The target was the phage tail assembly protein from Campylobacter ureolyticus.

Target sequence: MLKKIELEKIEHIFSDGQRVVLNAPTLAQVRKANNKNDDFDKLTSILVDMSNGAMDEVFINALPISEVTKLNQVVAKFITFDEKN

Starting nanobody, numbered sequentially along the chain: QVQLVESGGGSVQAGGSLRLSCAASGNTDLIYAVGWFRQAPGKEREGVAALGTFSGRTYYADSVKGRFTVSLDNAKNTVYLQMNSLKPEDTALYYCAATLWPFSENFLSESSYSYWGQGTQVTVSA

Predicted starting complex, target first:
Amino acid sequence: MLKKIELEKIEHIFSDGQRVVLNAPTLAQVRKANNKNDDFDKLTSILVDMSNGAMDEVFINALPISEVTKLNQVVAKFITFDEKN
Amino acid sequence: QVQLVESGGGSVQAGGSLRLSCAASGNTDLIYAVGWFRQAPGKEREGVAALGTFSGRTYYADSVKGRFTVSLDNAKNTVYLQMNSLKPEDTALYYCAATLWPFSENFLSESSYSYWGQGTQVTVSA
């Protein structure tokens, strides 16, 4: 029986000093996010799941865009997808 | 929100070159990829070239490999499509497109992109 694969986590620090831990997204989490129609809704879905709910939708939607940009850069560090295009 | 404006289209003889520009404004730091698409009269829109803005990776349709080059100027928030050795079959309305979503399986698919320019016409005479 195979065990769950766990990758390194990344701790992100917001401009005000708050901290959140982001985990590598699973295929199921990416699929869930892909069901959203809007790119920001997709990003919100993946950020909630990657933080195990430490960030919720209300928190993320209230973030300044500059903070969303920094979070997106952290998300991109987990991406090796798209090698076969 | 992201706004895209294409420029650089025009008429050229076969064998010639053109350079298209796609200027981005708005939340440009969130753009993960920019793609170039084209649509000839009576045909479906097709992916031509794409660039991952974070990874620097480029992607090309087989029909343009070796002739077209996509590049990014971060300082100007502008993506270029250098088109060399143009053929009459390259005649089309060319669009740039952008996505903020990093988990696309195919950056040459129009379904990967949420933001689109209005297009710039390229006409290649025999």
């Amino acid at each position: 029986m195979l065990k769950k694969i766990e990758l390194e986590k990344i701790e992100h620090i917001f401009s005000d000093g708050q901290r959140v831990v982001l985990n590598a997204p699973t295929l199921a989490q990416v699929r869930k996010a892909n069901n959203k129609n809007d790119d920001f809704d997709k990003l919100t879905s993946i950020l909630v799941d990657m933080s195990n709910g430490a960030m919720d939708e209300v928190f993320i939607n209230a973030l300044p865009i500059s903070e969303v940009t920094k979070l997106n850069q952290v998300v991109a560090k987990f991406i090796t997808f798209d090698e076969k295009n | 929100q992201v706004q895209l404006v294409e420029s650089g289209g025009g008429s050229v003889q076969a064998g010639g070159s053109l350079r298209l520009s796609c200027a981005a404004s708005g939340n440009t730091d969130l753009i993960y990829a920019v793609g170039w698409f084209r649509q000839a009269p009576g045909k479906e829109r097709e992916g031509v070239a794409a660039l991952g803005t974070f990874s620097g990776r480029t992607y090309y349709a087989d029909s343009v490999k070796g002739r077209f080059t996509v590049s990014l100027d971060n300082a100007k928030n502008t993506v270029y499509l250098q088109m060399n050795s143009l053929k009459p079959e390259d005649t089309a309305l060319y669009y740039c497109a952008a996505t903020l979503w990093p988990f696309s399986e195919n950056f040459l698919s129009e379904s990967s992109y949420s933001y689109w320019g209005q297009g710039t016409q390229v006409t290649v005479s025999a």

All the structures and binding outcomes here were predicted by computation, and none was measured.

## Step 1: Tyr59→His

We begin with Tyr59→His in the binder's CDR2, which was predicted to leave binding about the same. The tyrosine had rested against the target's Asp82 and hydrogen-bonded to it, and histidine did the same with the target's Asn85. One polar contact apparently stood in for another, and the starting sequence remained the working design.

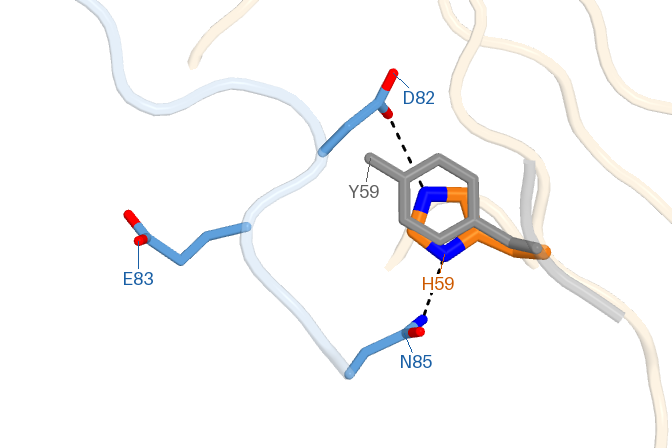
Tyr59→His, with the old side chain in gray, the new one in orange and the target's Asp82, Glu83 and Asn85 in blue. Only one of the repeated predictions is pictured each time, with dashes for its possible hydrogen bonds; a bond that most other predictions lack is treated as absent in the text.

## Step 2: Gly52→Tyr and Trp101→Phe

The predicted effect of Gly52→Tyr in CDR2 and Trp101→Phe in CDR3, judged against the working design, was an improvement. Glycine had made no lasting contact, whereas tyrosine reached the target's Ile79 and Phe81, greasy partners that suit an aromatic ring. Phe101 kept the tryptophan's place among the target's Ala33, Asn34, Lys42, Leu43 and Ile46, but gave up its hydrogen bond to Asn34.

The backbone of the binder's Phe103 now bonded to that asparagine, and the binder's Arg57 and Tyr59 settled against the target's Phe81. Either edit could have been responsible, and both were carried forward.

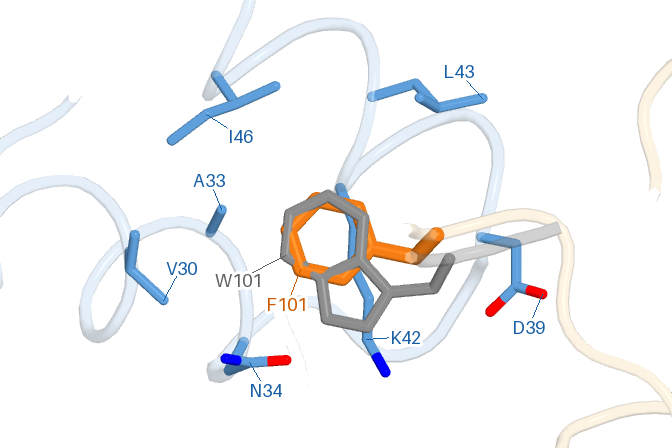
Trp101→Phe among the target's Ala33, Asn34, Lys42, Leu43 and Ile46.

## Step 3: Arg57→Lys and Leu100→Trp

Taken together, Arg57→Lys in CDR2 and Leu100→Trp in CDR3 appeared to disfavor binding in the model. Arginine had lain against the target's Phe81. Leucine had nestled beside the target's Asp39 and Phe40, with its backbone hydrogen-bonded to Asp39. The variant could not be placed reliably, so we can only suspect that tryptophan crowded this spot. Neither edit was kept.

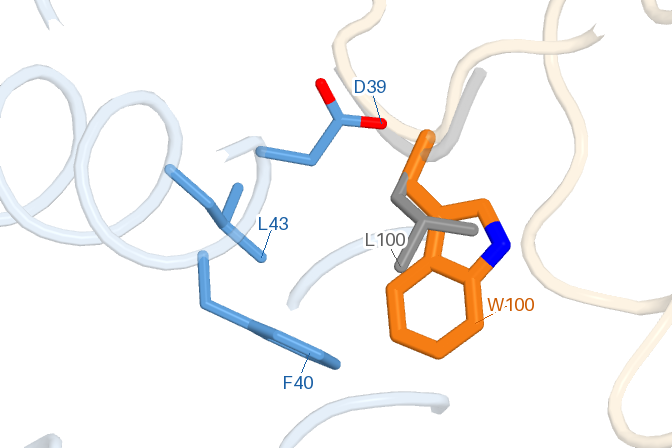
Leu100→Trp beside the target's Asp39, Phe40 and Leu43.

## Step 4: Phe101→Trp and Phe103→Ile

For Phe101→Trp with Phe103→Ile, both in CDR3, the prediction read: probably a worse binder. Phe103 had occupied a hydrophobic hollow lined by the target's Pro25, Val30, Ile46, Met50, Val75 and Ile79, next to the site that held the binder's Phe101. Isoleucine might fill that hollow less well, but no trustworthy arrangement emerged to show it, and the returning tryptophan may have contributed. Both phenylalanines stayed.

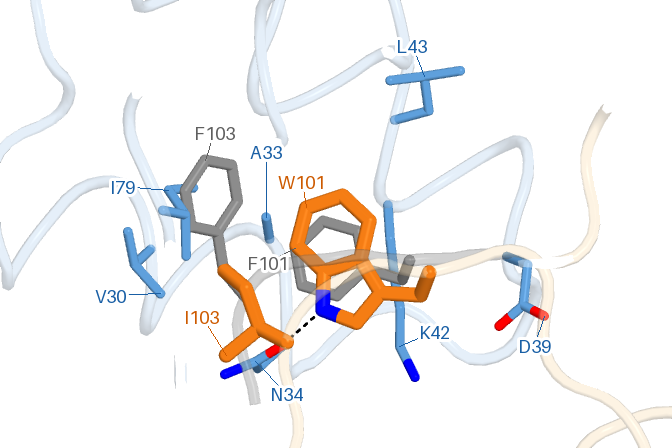
Phe101→Trp and Phe103→Ile near the target's Val30, Asn34, Leu43 and Ile79.

## Step 5: Leu100→Asp and Phe107→His

Next came Leu100→Asp and Phe107→His in CDR3, and the predicted call was much weaker binding. The leucine had touched the target's Asp39 and Phe40, and the phenylalanine had met the target's Phe81. The new contacts were uncertain. Still, a negative charge beside Asp39 could be repelled, and histidine is a more polar partner for Phe81. The pair was dropped.

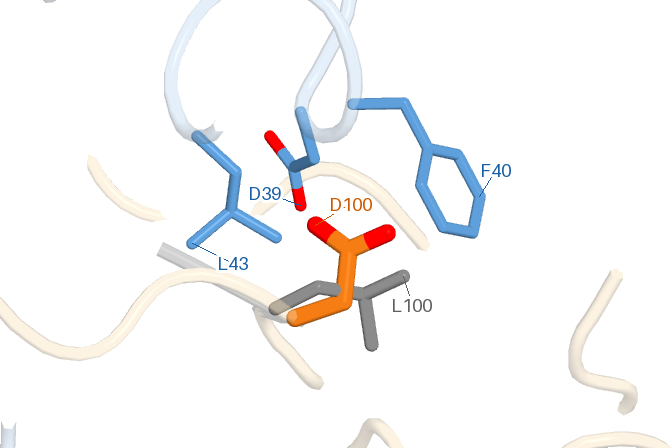
Leu100→Asp, with the variant laid onto the earlier design's pose, beside the target's Asp39, Phe40 and Leu43.

## Step 6: Arg57→Lys and Phe103→Leu

Against the working design, the computed effect of Arg57→Lys with Phe103→Leu was a reduction in binding. Lysine kept the charge but lacked arginine's flat end, which may have suited the target's Phe81. Leucine kept position 103 greasy but offered the hollow no ring. With no dependable model of the complex, the cause stayed open, and both edits were discarded.

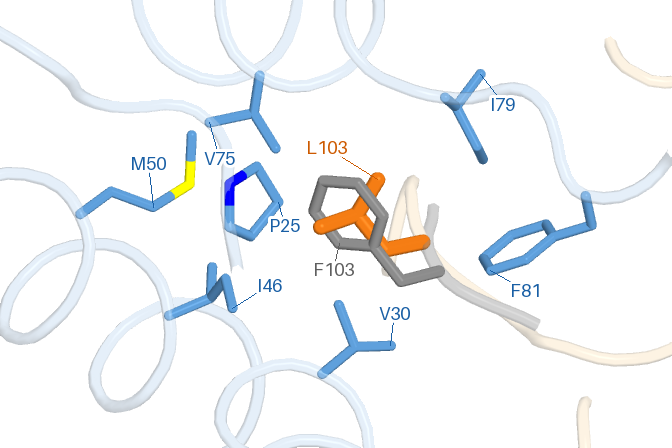
Phe103→Leu among the target's Pro25, Val30, Ile46, Met50, Val75 and Ile79.

## Step 7: Phe101→Asp and Pro102→Trp

As a pair, Phe101→Asp and Pro102→Trp in CDR3 appeared to disfavor predicted binding strongly. Phe101 had covered the target's Leu43 and Ile46, and Pro102 had leaned on the target's Ile79. The variant found no convincing placement. Burying a charge would plausibly be costly, as would swapping a compact, rigid proline for the largest side chain. The working design stood.

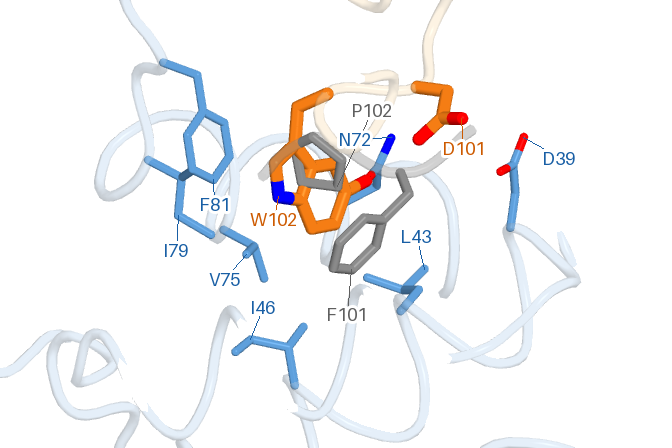
Phe101→Asp and Pro102→Trp near the target's Asp39, Leu43, Ile46, Val75 and Ile79.

## Step 8: Asn27→Gly, Tyr52→Ser and Phe101→Tyr

On Asn27→Gly, Tyr52→Ser and Phe101→Tyr, one in each CDR, the model's verdict was probably a worse binder. Glycine lost only a glancing contact with the target's Ile65, but serine gave up the packing against the target's Ile79 and Phe81. Tyr101 hydrogen-bonded to the target's Asn34 and no longer reached Ile46, while the backbone of the binder's Phe103 lost its own bond to Asn34. The new hydrogen bond seemingly did not repay these losses, and nothing was kept.

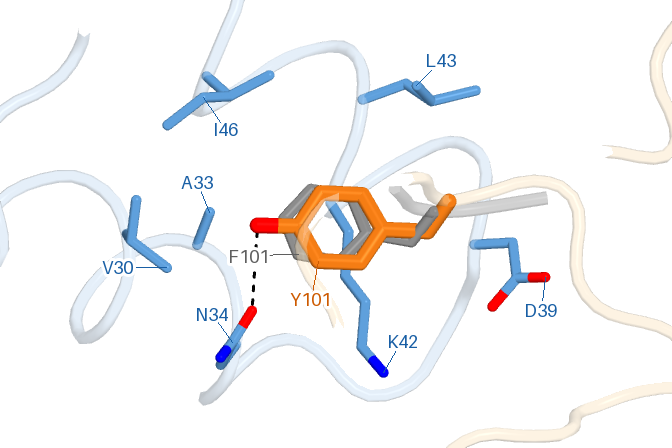
Phe101→Tyr among the target's Ala33, Asn34, Lys42, Leu43 and Ile46.

## Step 9: Phe107→Ser

Now consider Phe107→Ser alone, which was predicted to reduce binding sharply. This CDR3 ring had rested on the target's Phe81, and with serine there the model could no longer position the binder with any assurance. Because nothing else was edited, we can infer that the ring mattered, whether by covering Phe81, by supporting its own loop, or both. Phenylalanine was retained.

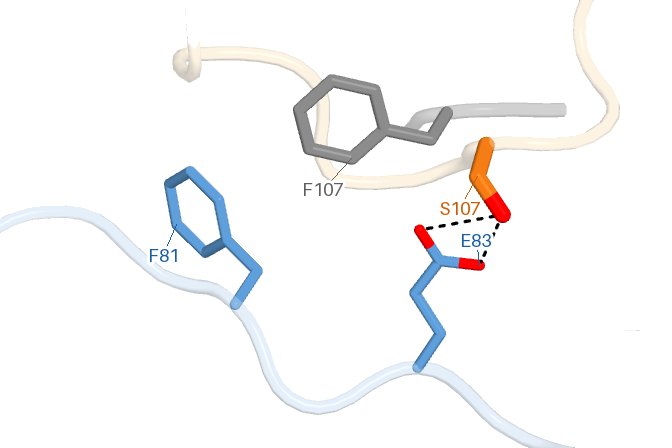
Phe107→Ser beside the target's Phe81 and Glu83.

## Step 10: Leu100→Met and Ser114→Val

The modelled effect of Leu100→Met and Ser114→Val in CDR3, relative to the working design, was a large reduction in binding. Both original residues had hydrogen-bonded to the target's Asp39, the leucine through its backbone. Valine has no hydroxyl to offer a carboxylate, and methionine is more flexible than leucine. Either might have loosened this region, although the variant's geometry was unresolved. Neither went forward.

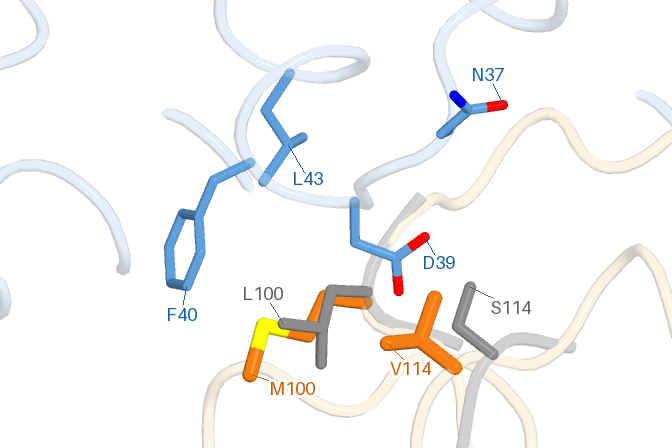
Leu100→Met and Ser114→Val near the target's Asn37, Asp39, Phe40 and Leu43.

## Step 11: Tyr32→Phe

Taken on its own, Tyr32→Phe in CDR1 appeared to favor binding in the prediction. Tyrosine had touched the target's Asn72 and Ile79 and hydrogen-bonded to both the backbone and side chain of Asn72. Phenylalanine kept only the packing against Asn72, while the binder's Ser55 came up against the target's Phe81.

Those contacts do not readily explain the gain. Perhaps the hydroxyl's bonds had not repaid the cost of taking it out of water. Phe32 joined the working design.

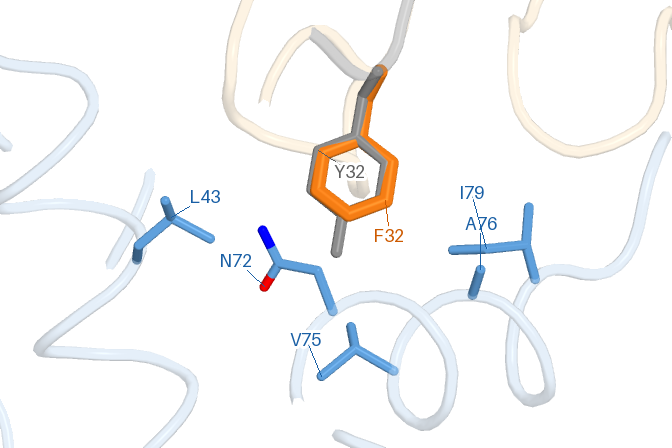
Tyr32→Phe near the target's Asn72, Val75, Ala76 and Ile79.

## Step 12: Asp29→Glu, Glu105→Gly and Asn106→Pro

For Asp29→Glu in CDR1, with Glu105→Gly and Asn106→Pro in CDR3, the prediction read: probably a better binder. Aspartate had only grazed the target's Thr69, and the longer glutamate lay against the target's Ile65. Position 105 lost a faint contact with the target's Leu27, and position 106 had no stable partner before or after.

Elsewhere, the binder's Phe32 gained the target's Ala76 and Ile79, and its Pro102 gained the target's Val75. Its Ser55 and Phe103 let go of the target's Phe81 and Met50, respectively. Glycine and proline may have helped the loop turn, but no edit was tested separately. All three were carried forward.

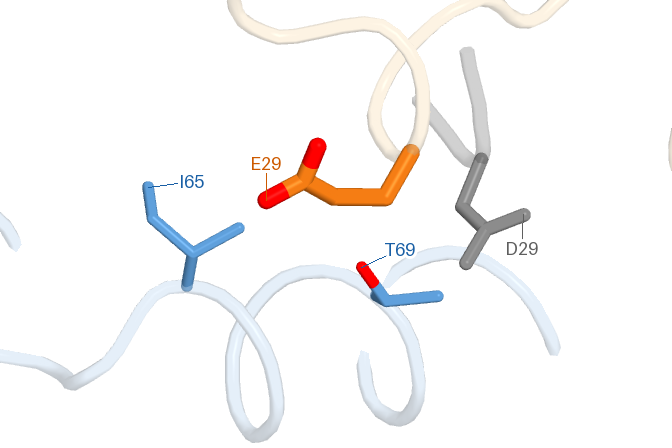
Asp29→Glu beside the target's Ile65 and Thr69.

## Step 13: Leu100→His, Ser104→Thr and Tyr115→Lys

Then came Leu100→His, Ser104→Thr and Tyr115→Lys, all in CDR3, and binding was predicted to fall steeply. Leu100 and Tyr115 had both pressed against the target's Asp39, while Ser104 had just brushed the target's Asn34. Lysine might seem a natural partner for an aspartate, but no reliable complex emerged. Snug packing may have mattered more here than added charge. The edits were set aside.

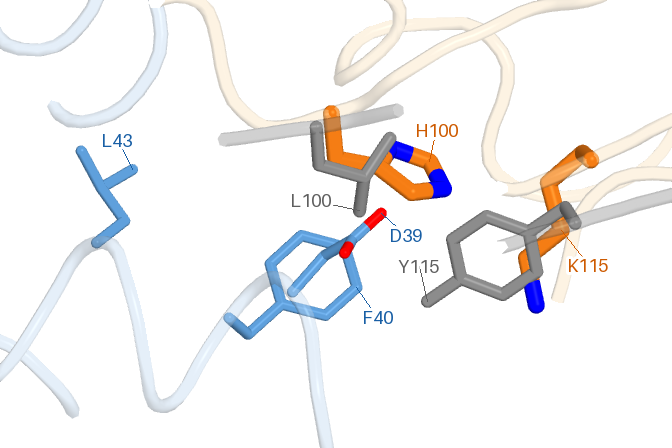
Leu100→His and Tyr115→Lys near the target's Asp39, Phe40 and Leu43.

## Step 14: Phe103→Ile

Judged against the working design, the predicted effect of Phe103→Ile alone was a large loss of binding. Isoleucine still touched the target's Val30, Ile46, Val75 and Ile79, but it missed Pro25, and the backbone bond to Asn34 disappeared. The binder's Phe32, Arg57 and Phe101 also lost the target's Ile79, Phe81 and Asn34, respectively.

New contacts from the binder's Leu100 and Pro102 to the target's Asn72 evidently did not compensate. The ring probably helped seat the surrounding interface as well as filling the hollow, and it stayed.

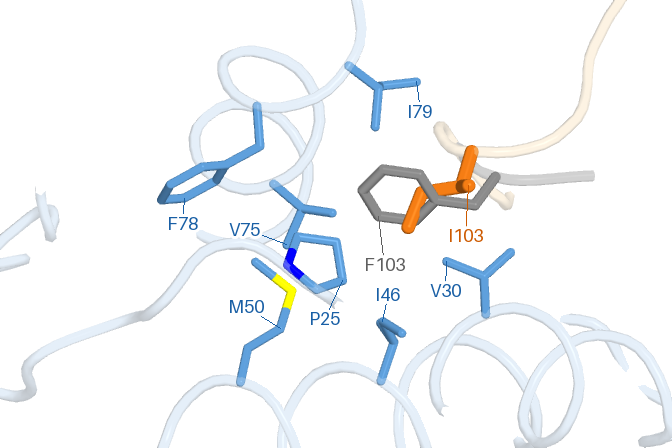
Phe103→Ile among the target's Pro25, Val30, Ile46, Val75 and Ile79.

## Step 15: Phe103→Ile and Phe107→Ser

Together, Phe103→Ile and Phe107→Ser appeared to weigh heavily against modelled binding. Residue 103 left the hollow and made a backbone hydrogen bond to the target's Thr80, which the binder's Tyr52 now touched too. The target's Phe81 lost its contacts with binder positions 52, 57 and 107. Without these two rings the binder seemed to slip into a different position, and the variant was rejected.

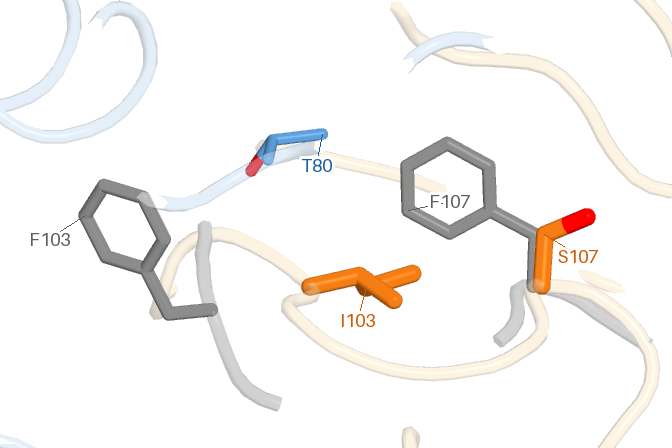
Phe103→Ile and Phe107→Ser, with the old binder laid onto the new pose and the target's Thr80 drawn.

## Step 16: Thr28→Val, Thr58→Ser and Phe103→Ile

The computed verdict on Thr28→Val, Thr58→Ser and Phe103→Ile was probably a far worse binder. Position 28 in CDR1 made no persistent contact either way, and Ser58 in CDR2 gained only a light touch on the target's Asn85. Isoleucine met the same hydrophobic neighbors as the ring had, yet the backbone bond to the target's Asn34 vanished again. The binder's Phe32, Arg57 and Phe101 suffered the same losses as in step 14, so Ile103 was the likely cause. None of the edits was adopted.

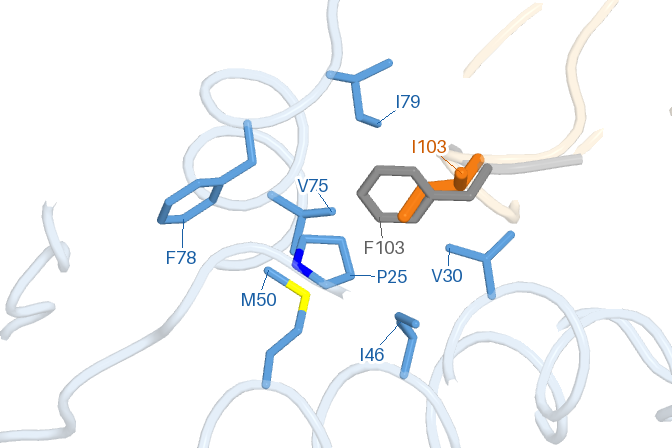
Phe103→Ile with the target's Pro25, Val30, Ile46, Met50, Val75, Phe78 and Ile79.

## Step 17: Tyr52→Ser, Pro102→Trp and Phe103→Trp

We turn to Tyr52→Ser, Pro102→Trp and Phe103→Trp, where the predicted call was greatly reduced binding. By now Tyr52 lay against the target's Ala76 and Phe81, Pro102 against its Val75, and Phe103 in its hollow. Adjacent tryptophans may have overfilled the site while serine removed useful packing, but the modelled complex was too uncertain to tell. The working design was unchanged.

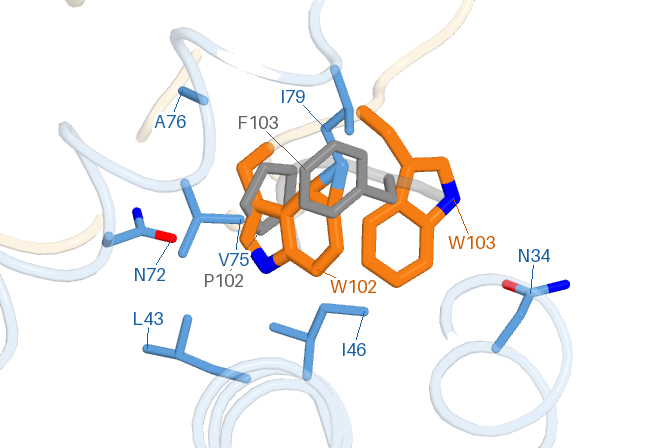
Pro102→Trp and Phe103→Trp near the target's Asn34, Ile46, Asn72, Val75 and Ile79.

## Step 18: Arg57→Lys and Phe103→Ile

Compared with the working design, the expected effect of Arg57→Lys with Phe103→Ile was a large drop in binding. Lysine did not hold the target's Phe81, and isoleucine lost the target's Pro25 and the backbone bond to Asn34. The rearrangement resembled step 14, with an added backbone bond from the binder's Phe107 to the target's Glu83. Since isoleucine alone had already cost position 57 its contact, we cannot single out lysine. Both edits were dropped.

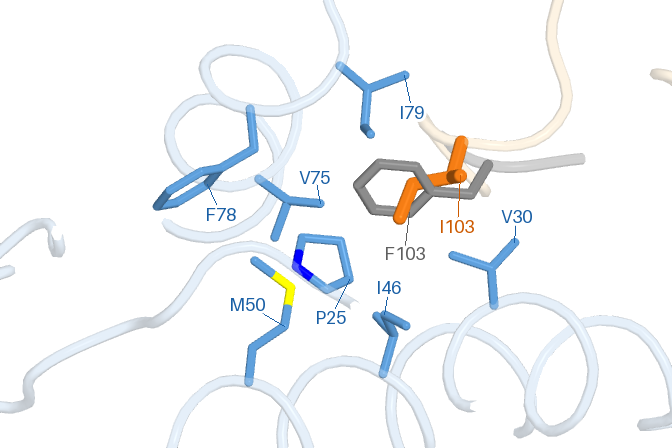
Phe103→Ile surrounded by the target's Pro25, Val30, Ile46, Val75 and Ile79.

## Step 19: Tyr59→Lys

By itself, Tyr59→Lys in CDR2 appeared neutral for predicted binding. Tyrosine had rested on the target's Phe81, whereas lysine only skimmed the target's Asn85. As with histidine earlier, the tyrosine seemed dispensable, and the working design was left as it was.

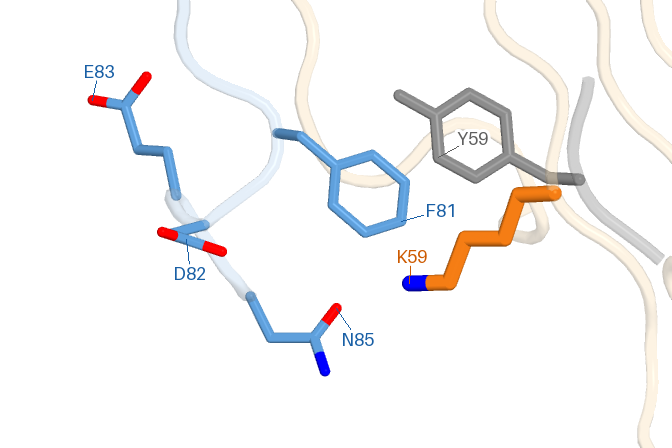
Tyr59→Lys near the target's Phe81, Asp82, Glu83 and Asn85.

## What this target wanted

The best design was the one from step 12, predicted to bind far better than the start, with moderate confidence in its interface. It carried Asp29→Glu, Tyr32→Phe, Gly52→Tyr, Trp101→Phe, Glu105→Gly and Asn106→Pro.

Final sequence: QVQLVESGGGSVQAGGSLRLSCAASGNTELIFAVGWFRQAPGKEREGVAALYTFSGRTYYADSVKGRFTVSLDNAKNTVYLQMNSLKPEDTALYYCAATLFPFSGPFLSESSYSYWGQGTQVTVSA

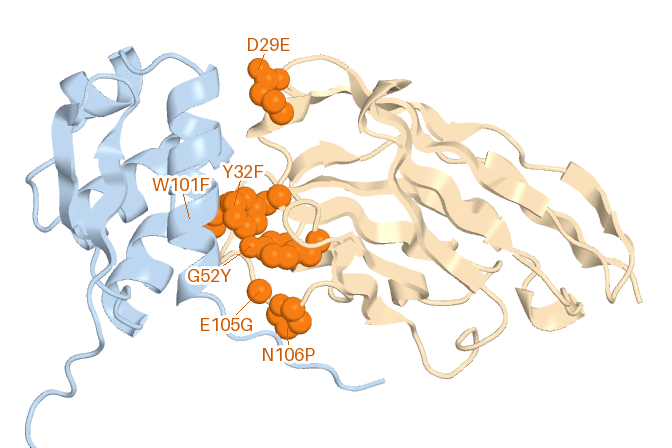
The whole final complex, with the target in pale blue, the binder in pale orange and the side chains that differ from the start as orange spheres.

So what should we take away? The predictions favored an aromatic CDR3 lying on the target's hydrophobic surface. The clearest cases were the binder's Phe103, in the hollow with its backbone bonded to the target's Asn34, and its Phe107, against the target's Phe81. The binder's Phe101 and Tyr52 were favored too, although only in combined edits. In CDR1, phenylalanine was preferred to tyrosine at position 32, despite the lost hydrogen bonds.

Around the target's Asp39, the favored design kept hydrogen bonds from the binder's Thr99, Ser114 and Leu100 backbone, with Leu100 and Tyr115 packed alongside. Every variant that replaced Leu100 fared worse, though each carried other edits. Binder position 59 was more forgiving, accepting histidine or lysine.

The predictions argued most directly against isoleucine at binder position 103 and serine at 107, and more tentatively against acidic residues at 100 or 101 and tryptophan at 102. Overall, they favored keeping well-fitted rings on the hydrophobic patches and preserving the hydrogen bonds to the target's Asp39.